# A nanobody against an EAL domain-containing protein from Vibrio vulnificus

Target sequence: MKFYIDNYEVSFVFQPIIKNGLKISSEALIRINGVDDIEKFVRSRDCKELDSFVINSLYLLIDKYSEEYVSINVSSCSLECCDFINECIELFHDRKIILEMTEYCKISNVEVLNNNIKNLNNNGIHVFLDDFGKEFNVSSLIYQVNFNGVKIDKEFIDKIDVDFNRYKYLVCLNVNYLNLAIKI

Starting nanobody: QVQLQESGGGLVQAGGSLRLSCAASGNVSRFDIMGWYRQAPGKEREFVASIFNTVVTTYADSVKGRFTISRDNAKNTVYLQMNSLKPEDTAVYYCAVKPVRRRGDSDSYIYWGQGTQVTVSS

Predicted complex (target, then binder):
């Protein structure tokens, strides 16, 4: 199925996540025909408008009867928007969904974000922090926001045995967050 | 039960514009797909455009870039803005509502309006 935003043809690919030989979830990844730099495309657009387009498109595309988790990338500014949260719940309350928060927008109200995550959780929707530690950018949000999980950047973890400062930083993080990053 | 009322058809010269409207009543929500189909004399009914909620649109290749579909969820009304009209756009245009399947639904079918004539003269 093909989708359009403005004059751009949009499609989705699903990247399976395998743990211990079993497929446990799929991450939905946006593709734009004729655009190689997806991150630049995403950053050039209104994030709330794009995220609403993505969740509505994925609602139509994904198998409604599957018990498999699907992960959807969403911006922090959309997660602060109660209308967006209500839309997610209406679309996915009976489907296993993980929202992976990206930090392309500034967070203006952590308390609102936490309340919105609680509302999503009450409706079976989980929220993960994406790309924690990517390119040595680490966020204090892991202490402030009640994420259901944290995806630690692979490059950050791969270099832990050669960079003692990364090890010290992870030790300073609460052990509970490190355990959350292993859960999925 | 869904009832559909189209309006806005008529006669227009090639290169002109028309705007079709369709008001839906009954058991219709913003999570049902609304759209437009058309049927020229002696031809099968063909897809023109559809919209899910207010944000996800699909167009037939023959109308892409010329037609724009939009939707007002509060009024359960779908619109088709038709620009740069060509004589081959001449047809009866039908409003359609397609319920999106949910767990337990075995059938999916389209509710049709009665149609509105669009005629594009050269």
């Amino acid at each position: 199925m093909k989708f359009y935003i403005d004059n751009y043809e949009v499609s989705f690919v699903f990247q399976p996540i395998i743990k211990n030989g079993l497929k446990i979830s799929s991450e939905a990844l946006i593709r734009i025909n004729g655009v190689d730099d997806i991150e630049k495309f995403v950053r050039s657009r209104d994030c709330k408008e794009l995220d609403s387009f993505v969740i509505n498109s994925l609602y139509l595309l994904i198998d409604k009867y599957s018990e498999e988790y699907v992960s959807i990338n969403v911006s922090s500014c959309s997660l602060e928007c109660c209308d967006f949260i209500n839309e997610c719940i209406e679309l996915f309350h009976d489907r296993k969904i993980i929202l992976e928060m990206t930090e392309y927008c500034k967070i203006s109200n952590v308390e609102v974000l936490n309340n919105n995550i609680k509302n999503l959780n009450n409706n079976g929707i989980h929220v993960f922090l994406d790309d924690f530690g990517k390119e040595f950018n680490v966020s204090s949000l892991i202490y402030q926001v009640n994420f259901n999980g944290v995806k630690i950047d692979k490059e950050f973890i791969d270099k832990i045995d050669v960079d003692f400062n990364r090890y010290k930083y992870l030790v300073c993080l609460n052990v509970n967050y490190l355990n959350l990053a292993i859960k999925i | 039960q869904v009832q559909l009322q189209e309006s806005g058809g008529g006669l227009v010269q090639a290169g002109g514009s028309l705007r079709l409207s369709c008001a839906a009543s009954g058991n219709v929500s913003r999570f049902d797909i609304m759209g437009w189909y058309r049927q020229a004399p002696g031809k099968e009914r063909e897809f023109v455009a559809s919209i899910f909620n207010t944000v996800v649109t699909t167009y037939a290749d023959s109308v892409k870039g010329r037609f724009t579909i939009s939707r007002d969820n509060a009024k359960n009304t779908v619109y088709l803005q038709m620009n740069s009209l060509k004589p081959e756009d001449t047809a009866v245009y039908y409003c359609a509502v397609k319920p999106v399947r949910r767990r337990g639904d075995s059938d999916s079918y389209i509710y049709w309006g009665q149609g509105t004539q669009v005629t594009v003269s050269s």

The site combines a helical face, including the target's Phe53, Asn56, Tyr59, Leu60, Glu90 and Leu91, with a strand carrying Phe3 and Tyr4 and nearby loops. The starting nanobody meets it mainly through CDR1 and CDR2. Residues are numbered sequentially along each chain, not by an antibody scheme. All structures and binding outcomes here are computed, not measured.

## CDR2 and its neighboring loops

The first step puts tryptophan in place of Phe31 in CDR1 and, in CDR2, isoleucine in place of Phe52, serine in place of Asn53 and tyrosine in place of Val56. Grafting these onto the starting design leaves its predicted grip about the same. The nanobody adopts a different pose: positions 31 and 52 leave the patch around the target's Leu91, position 53 loses its hydrogen bonds, and the new side chains gather around the target's Glu49 and Phe53. One contact surface apparently substitutes for another, and the starting design remains the current lead.

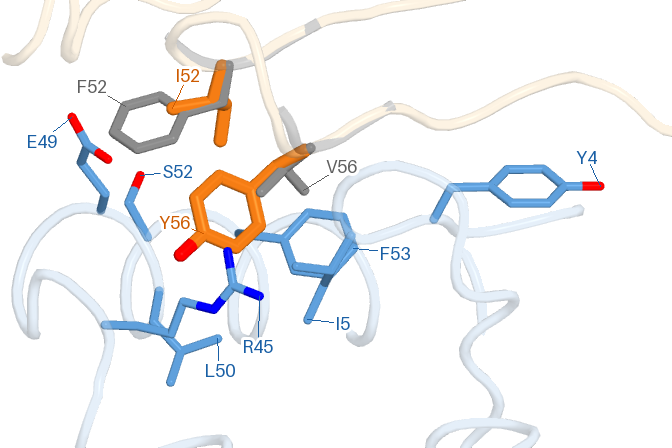
Tyr56 and Ile52 near the target's Glu49 and Phe53, with the old binder overlaid on the new pose (old side chains gray, new orange, target blue). The close-ups each come from a single predicted structure, whose polar contacts are dashed; the description keeps to bonds found in a majority of the models.

Next come isoleucine in place of Val55, alanine in place of Thr57 and isoleucine in place of Thr58, all in CDR2, with proline in place of Ser106 in CDR3. This variant looks like a better binder in the model and becomes the current lead. Ile55 reaches beyond the target's Asn56 to Ser52 and Phe53. Where the threonines only grazed the target, Ala57 forms a backbone-to-backbone hydrogen bond with its Tyr4 and Ile58 rests against its Phe3. The nanobody's Tyr59 also meets Tyr4, and its framework Lys64 pairs with the target's Glu9; position 106 makes no lasting contact. Backbone pairing flanked by nonpolar contacts plausibly explains the gain, though no single change can be credited.

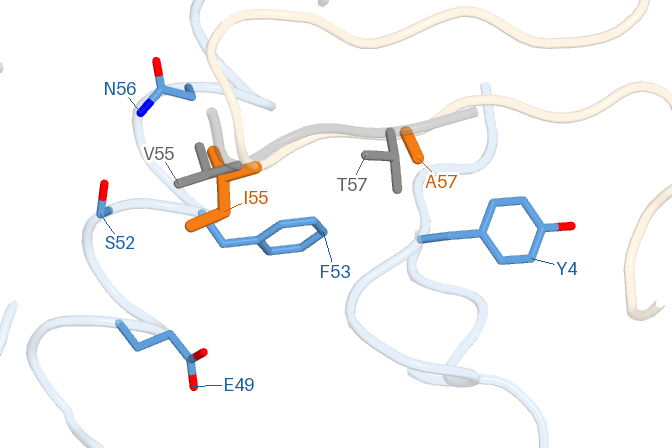
Ile55 and Ala57 with the target's Tyr4, Ser52, Phe53 and Asn56.

In CDR3, proline in place of Arg101 and serine in place of Arg102 are evaluated together, and the predicted effect is favorable. Both are carried forward. Arg102 lay against the target's Tyr59 but close to the like charge of its Arg95; Ser102 instead makes a backbone hydrogen bond to the target's Tyr65. Pro101 brushes Tyr65, where arginine had no stable contact. Relief of repulsion and a stiffer loop may both contribute.

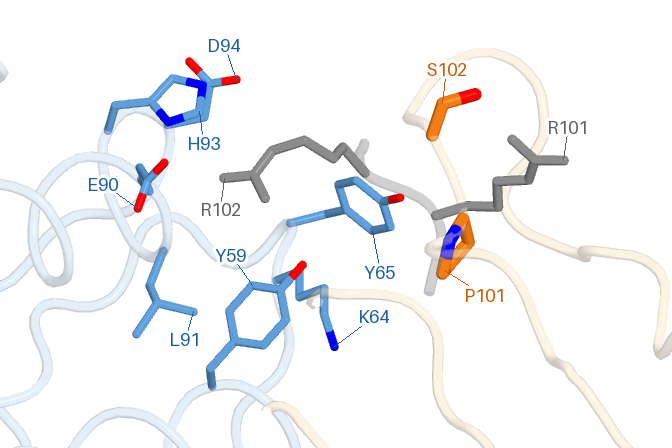
Ser102 and Pro101 near the target's Tyr59, Lys64 and Tyr65.

## The strand at Phe3 and Tyr4

Grafting valine in place of Ile55 and proline in place of Ala57 onto the current lead greatly loosens its predicted grip. Valine keeps only the contact with the target's Asn56, the backbone bond to Tyr4 disappears, and the nanobody's Ile58 leaves Phe3. Proline has no amide hydrogen and suits strand pairing poorly, although the shorter valine may share responsibility.

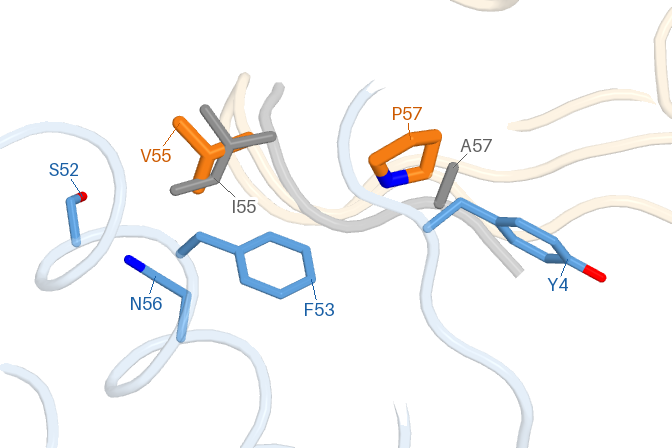
Val55 and Pro57 beside the target's Tyr4, Phe53 and Asn56.

The variant with valine in place of Ile58 looks like a far worse binder in the model. Valine still touches the target's Phe3 and adds Met1, so the contacts do not explain such a large effect from one methylene group.

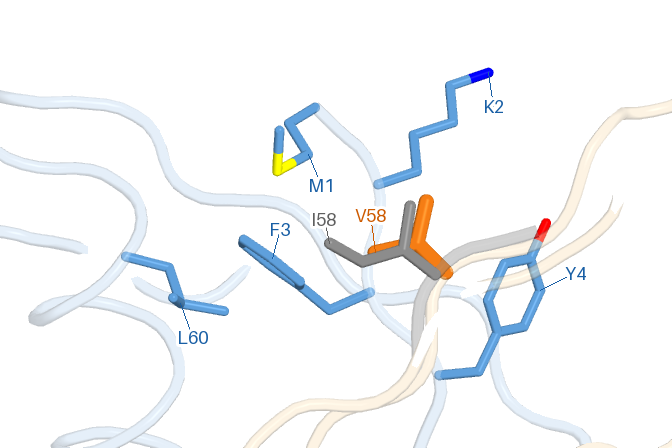
Val58 with the target's Met1, Phe3 and Leu60.

Threonine in place of Phe31, tryptophan in place of Ala57, lysine in place of Ile58 and methionine in place of Arg103 are evaluated as a set, and the computed call is strongly unfavorable. The model cannot place the nanobody reliably. The old residues touched the target's Glu90 and Leu91, Tyr4, Phe3 and Tyr65 respectively, so all three CDRs are disturbed and the cause cannot be singled out.

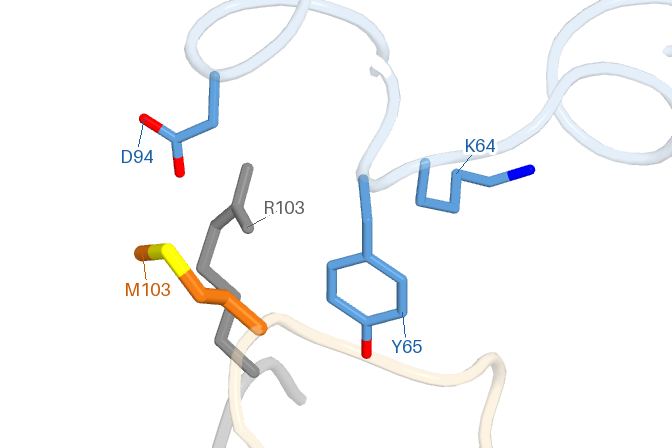
Met103 with the target's Lys64, Tyr65 and Asp94.

Grafting on glycine in place of Asn53, valine in place of Ile55, aspartate in place of Ile58 and arginine in place of Ser102 sharply loosens the predicted grip. Gly53 loses the hydrogen bonds to the target's Asn56 and Glu87, Val55 retains only Phe53, and Asp58 leaves Phe3. Arg102 exchanges the bond to the target's Tyr65 for a hydrogen bond to its Tyr59 and a salt bridge with Asp94, which apparently cannot offset the losses in CDR2.

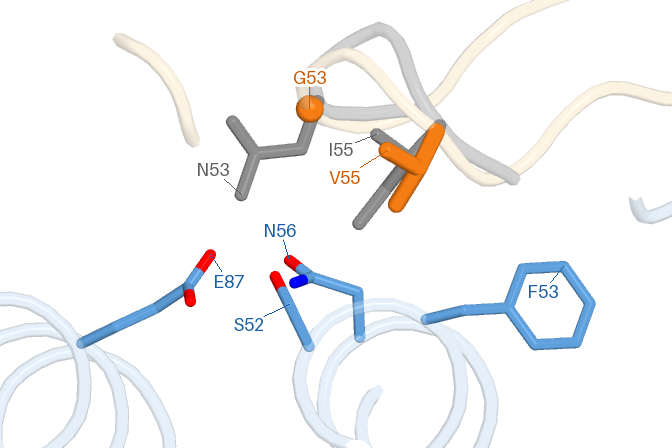
Val55 and Gly53 near the target's Phe53, Asn56 and Glu87.

## CDR3 and the helical face

With tryptophan in place of Arg103, the design looks like a worse binder in the model. Arginine lay along the target's Tyr65, whereas tryptophan lies against its Tyr59, Lys64 and Arg95, and the nanobody's Ser102 loses its bond to Tyr65. The rigid ring probably draws CDR3 away from an arrangement that suits a flexible, charged side chain.

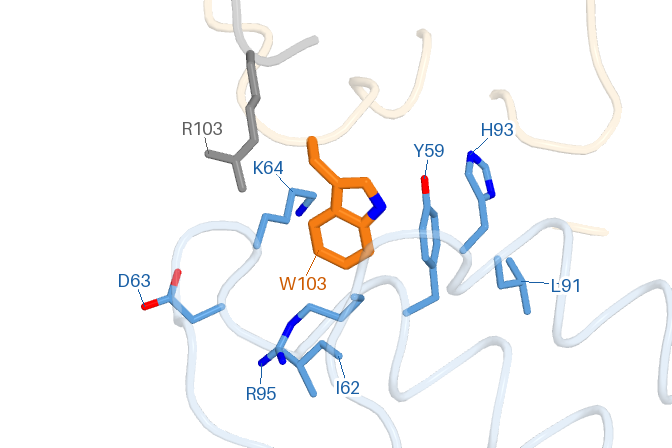
Trp103 near the target's Tyr59, Lys64 and Arg95, with the old binder overlaid on the new pose.

For serine in place of Phe31, glutamine in place of Phe52, aspartate in place of Val100 and tryptophan in place of Pro106, the computed call is strongly unfavorable. No dependable complex emerges. The CDR3 residues made only light contacts, but the phenylalanines together covered the target's Tyr59, Leu60 and Leu91, a largely nonpolar patch that polar replacements would be expected to cover poorly.

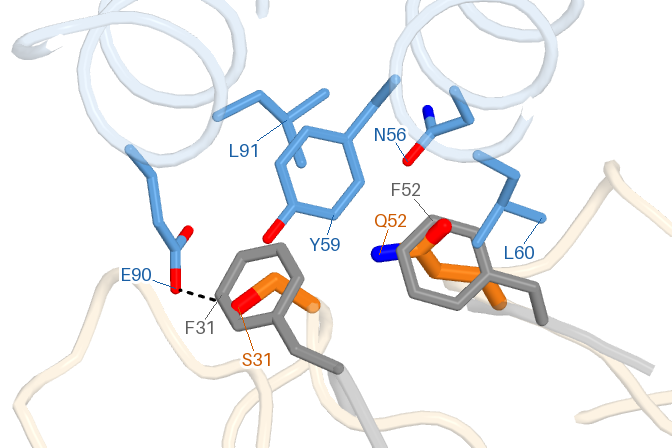
Gln52 and Ser31 with the target's Tyr59, Leu60, Glu90 and Leu91.

Grafting serine in place of Phe52 and tyrosine in place of Arg103 onto the current lead greatly weakens its predicted hold. Again the placement is uncertain. Serine is too small to span the target's Asn56, Tyr59, Leu60 and Leu91 as phenylalanine did, though replacing the arginine beside Tyr65 may also matter.

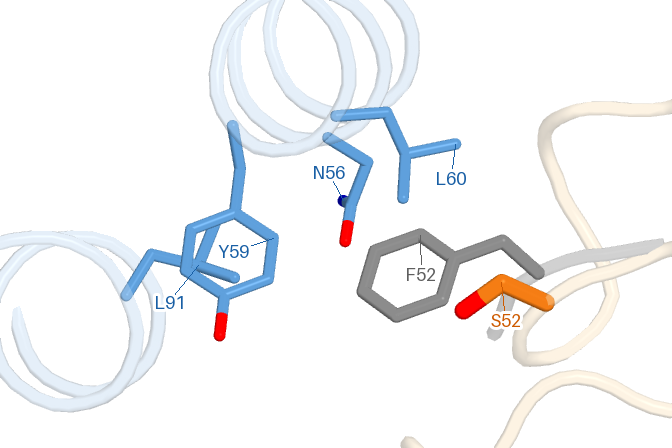
Ser52 facing the target's Asn56, Tyr59, Leu60 and Leu91, with the variant overlaid on the earlier pose.

The variant with serine in place of Pro99, in CDR3, looks like a better binder in the model and becomes the current lead. Neither residue holds a contact with the target, but the nanobody's Val100 now meets the target's Leu60 and Gly104 gains a backbone hydrogen bond to Asp94. The effect seems indirect: releasing proline's backbone constraint may let the loop settle.

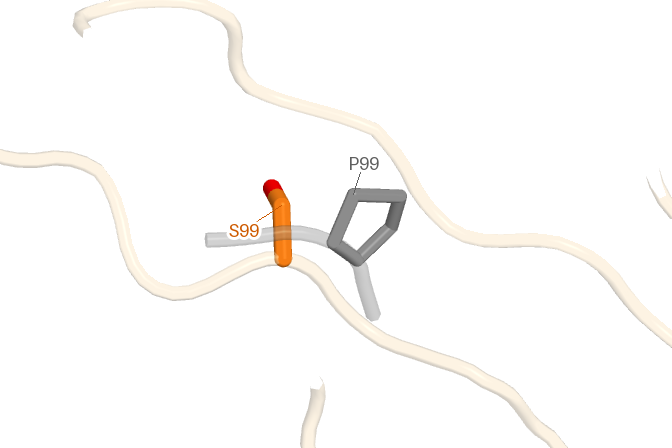
Ser99 in place of proline, with no target residue close enough to draw.

Lysine in place of Ile33 in CDR1 and glycine in place of Asn53 are evaluated next, and the predicted effect is about neutral. Lys33 only skims the target's Leu60, which isoleucine rested on, and Gly53 gives up the hydrogen bonds to Asn56 and Glu87. Phe52 and Ile55 of the nanobody also lose contacts, but its Arg30 now bonds to the target's Asn56 and its Phe31 reaches the target's Tyr59, perhaps compensating. The current lead stays.

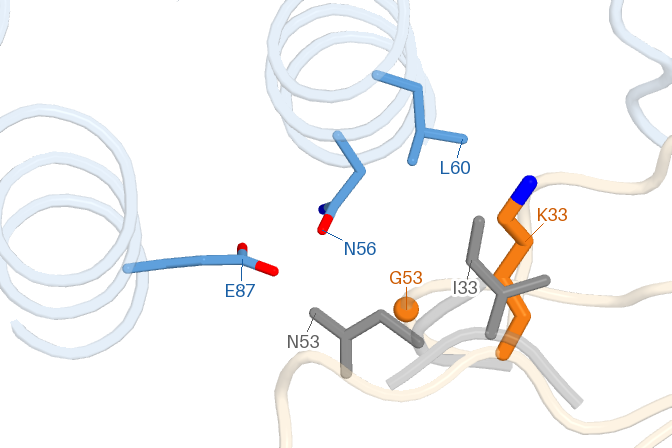
Gly53 and Lys33 near the target's Asn56, Leu60 and Glu87.

## Between the helices and the strand

Grafting on tyrosine in place of Phe52 and phenylalanine in place of Ile58 greatly loosens the predicted grip. Tyr52 no longer reaches the target's Leu91, while Phe58 spreads from Phe3 to Met1 and Leu60. The nanobody's Ile33 is parted from Leu60, and its Asn53 and Ile55 lose interactions with Asn56. The added bulk may crowd a close fit.

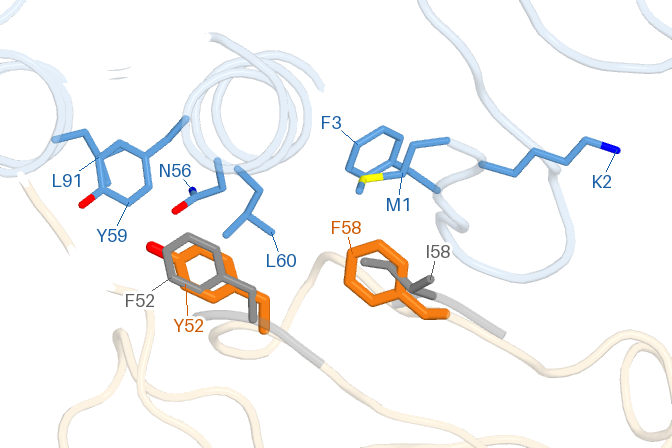
Tyr52 and Phe58 with the target's Phe3, Tyr59, Leu60 and Leu91.

With aspartate in place of Ala57 alone, the design looks like a far worse binder in the model, which finds no trustworthy pose. Alanine paired with the target's Tyr4 through its backbone, and a charge may be costly to bury beside that pairing.

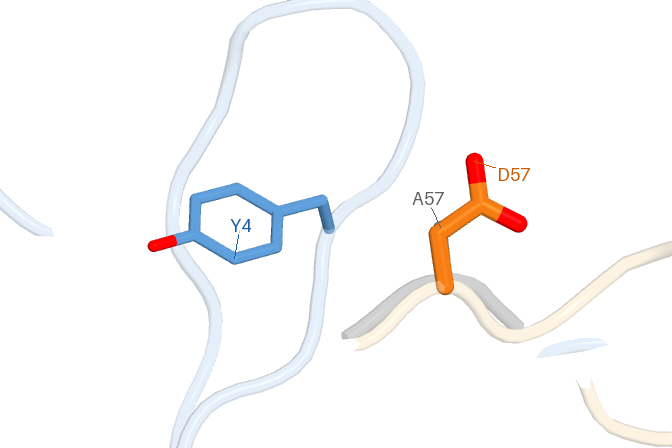
Asp57 with the target's Tyr4.

Glutamine in place of Asn53, aspartate in place of Ile58, glutamate in place of Pro101 and tryptophan in place of Pro106 draw a strongly unfavorable prediction. The binding mode is unresolved. The changes affect the hydrogen bonds to the target's Asn56 and Glu87, the nonpolar cover on Phe3 and two CDR3 prolines with little direct contact, so their effects cannot be separated.

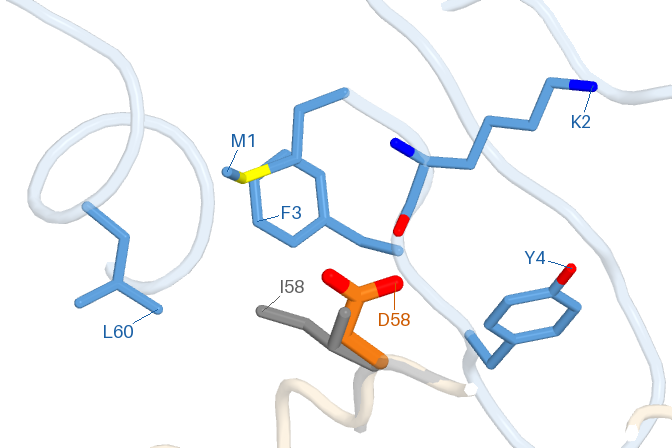
Asp58 near the target's Lys2, Phe3 and Tyr4, with the variant overlaid on the earlier pose.

Grafting on threonine in place of Ile55 and methionine in place of Ala57 sharply loosens the predicted grip. Met57 keeps the backbone bond to the target's Tyr4, so that bond alone is not enough. The smaller, polar Thr55 only brushes the Phe53 and Asn56 that isoleucine covered, and the nanobody's Gly104 loses its bond to Asp94. Poorer filling against the helix is one likely cause.

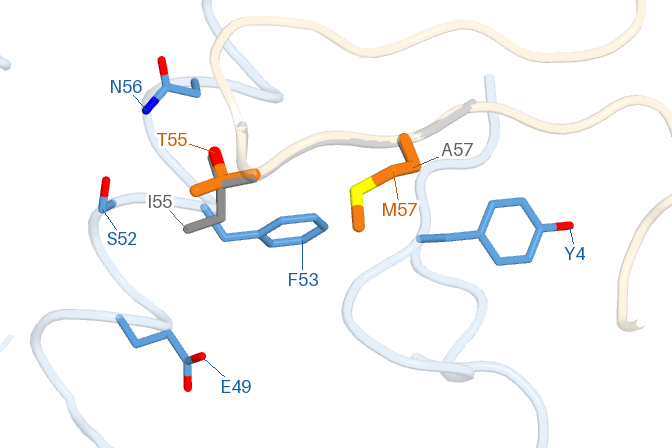
Thr55 and Met57 beside the target's Tyr4, Phe53 and Asn56.

The variant with proline in place of Phe31 looks like a worse binder in the model. Proline touches the target's Tyr59 instead of Glu90 and Leu91, and both the salt bridge from the nanobody's Arg30 to Glu90 and the bond from Gly104 to Asp94 vanish. The aromatic ring probably helps position CDR1 as well as covering Leu91.

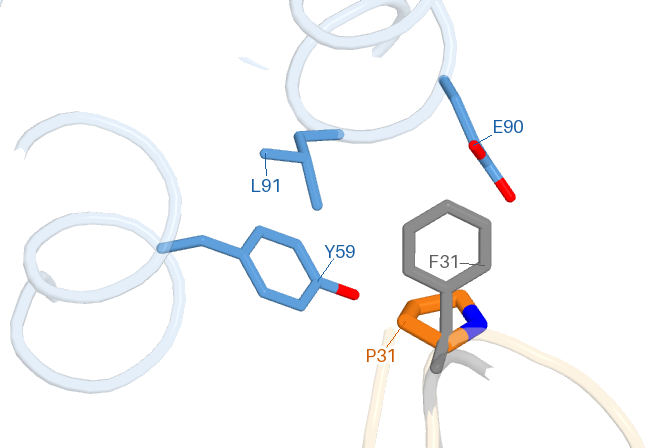
Pro31 with the target's Tyr59, Glu90 and Leu91.

Aspartate in place of Ile58 is evaluated by itself, and the computed call is strongly unfavorable. Aspartate touches the target's Lys2 instead of Phe3, the nanobody's Ala57 loses its backbone bond to Tyr4, and Ile55 slips from Ser52 and Asn56. Isoleucine's fit against Phe3 seems to anchor this whole stretch of CDR2.

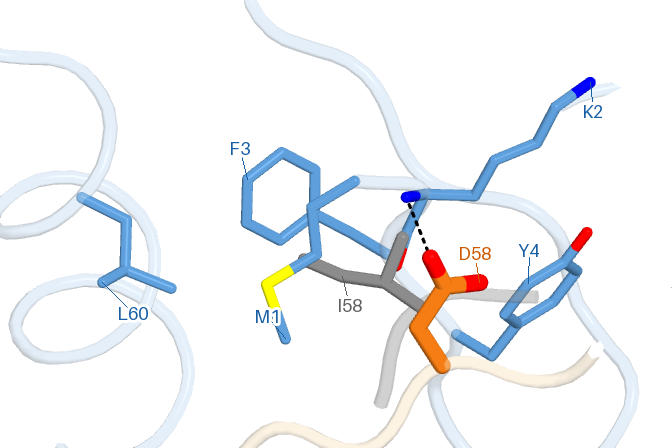
Asp58 with the target's Lys2, Phe3 and Tyr4.

## The interface as a whole

The best design carries Ile55, Ala57, Ile58, Ser99, Pro101, Ser102 and Pro106. It is predicted to bind far better than the starting nanobody, with a confidently modelled interface.

Final nanobody: QVQLQESGGGLVQAGGSLRLSCAASGNVSRFDIMGWYRQAPGKEREFVASIFNTIVAIYADSVKGRFTISRDNAKNTVYLQMNSLKPEDTAVYYCAVKSVPSRGDPDSYIYWGQGTQVTVSS

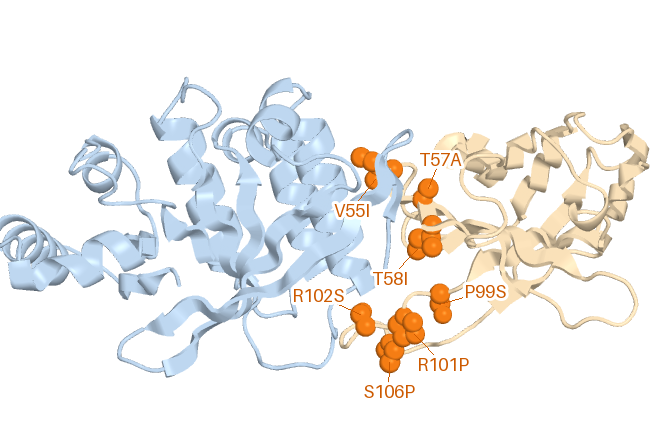
The final complex, with the target pale blue, the nanobody pale orange and side chains that differ from the start as orange spheres.

The predictions favor a closely fitted CDR2 bridging the target's helices and strand. It needs phenylalanine at 52 over Tyr59, Leu60 and Leu91, isoleucine at 55 against Phe53, a small uncharged residue at 57 pairing with Tyr4, and isoleucine specifically at 58 against Phe3. In CDR1, they favor Phe31 over the target's Leu91, with Arg30 pairing with Glu90. In CDR3, they favor serine over proline at 99, Val100 against the target's Leu60, and Arg103, which in the final model contacts Tyr65 and forms a salt bridge with Glu67.

Nanobody positions 33 and 53 appear more forgiving, at least when changed together. The predictions argue against aspartate at 57 or 58, even a modest shortening at 58, proline at 31 and tryptophan at 103. Polar replacements at 52 or 55 are also suspect, though they appear only alongside other changes.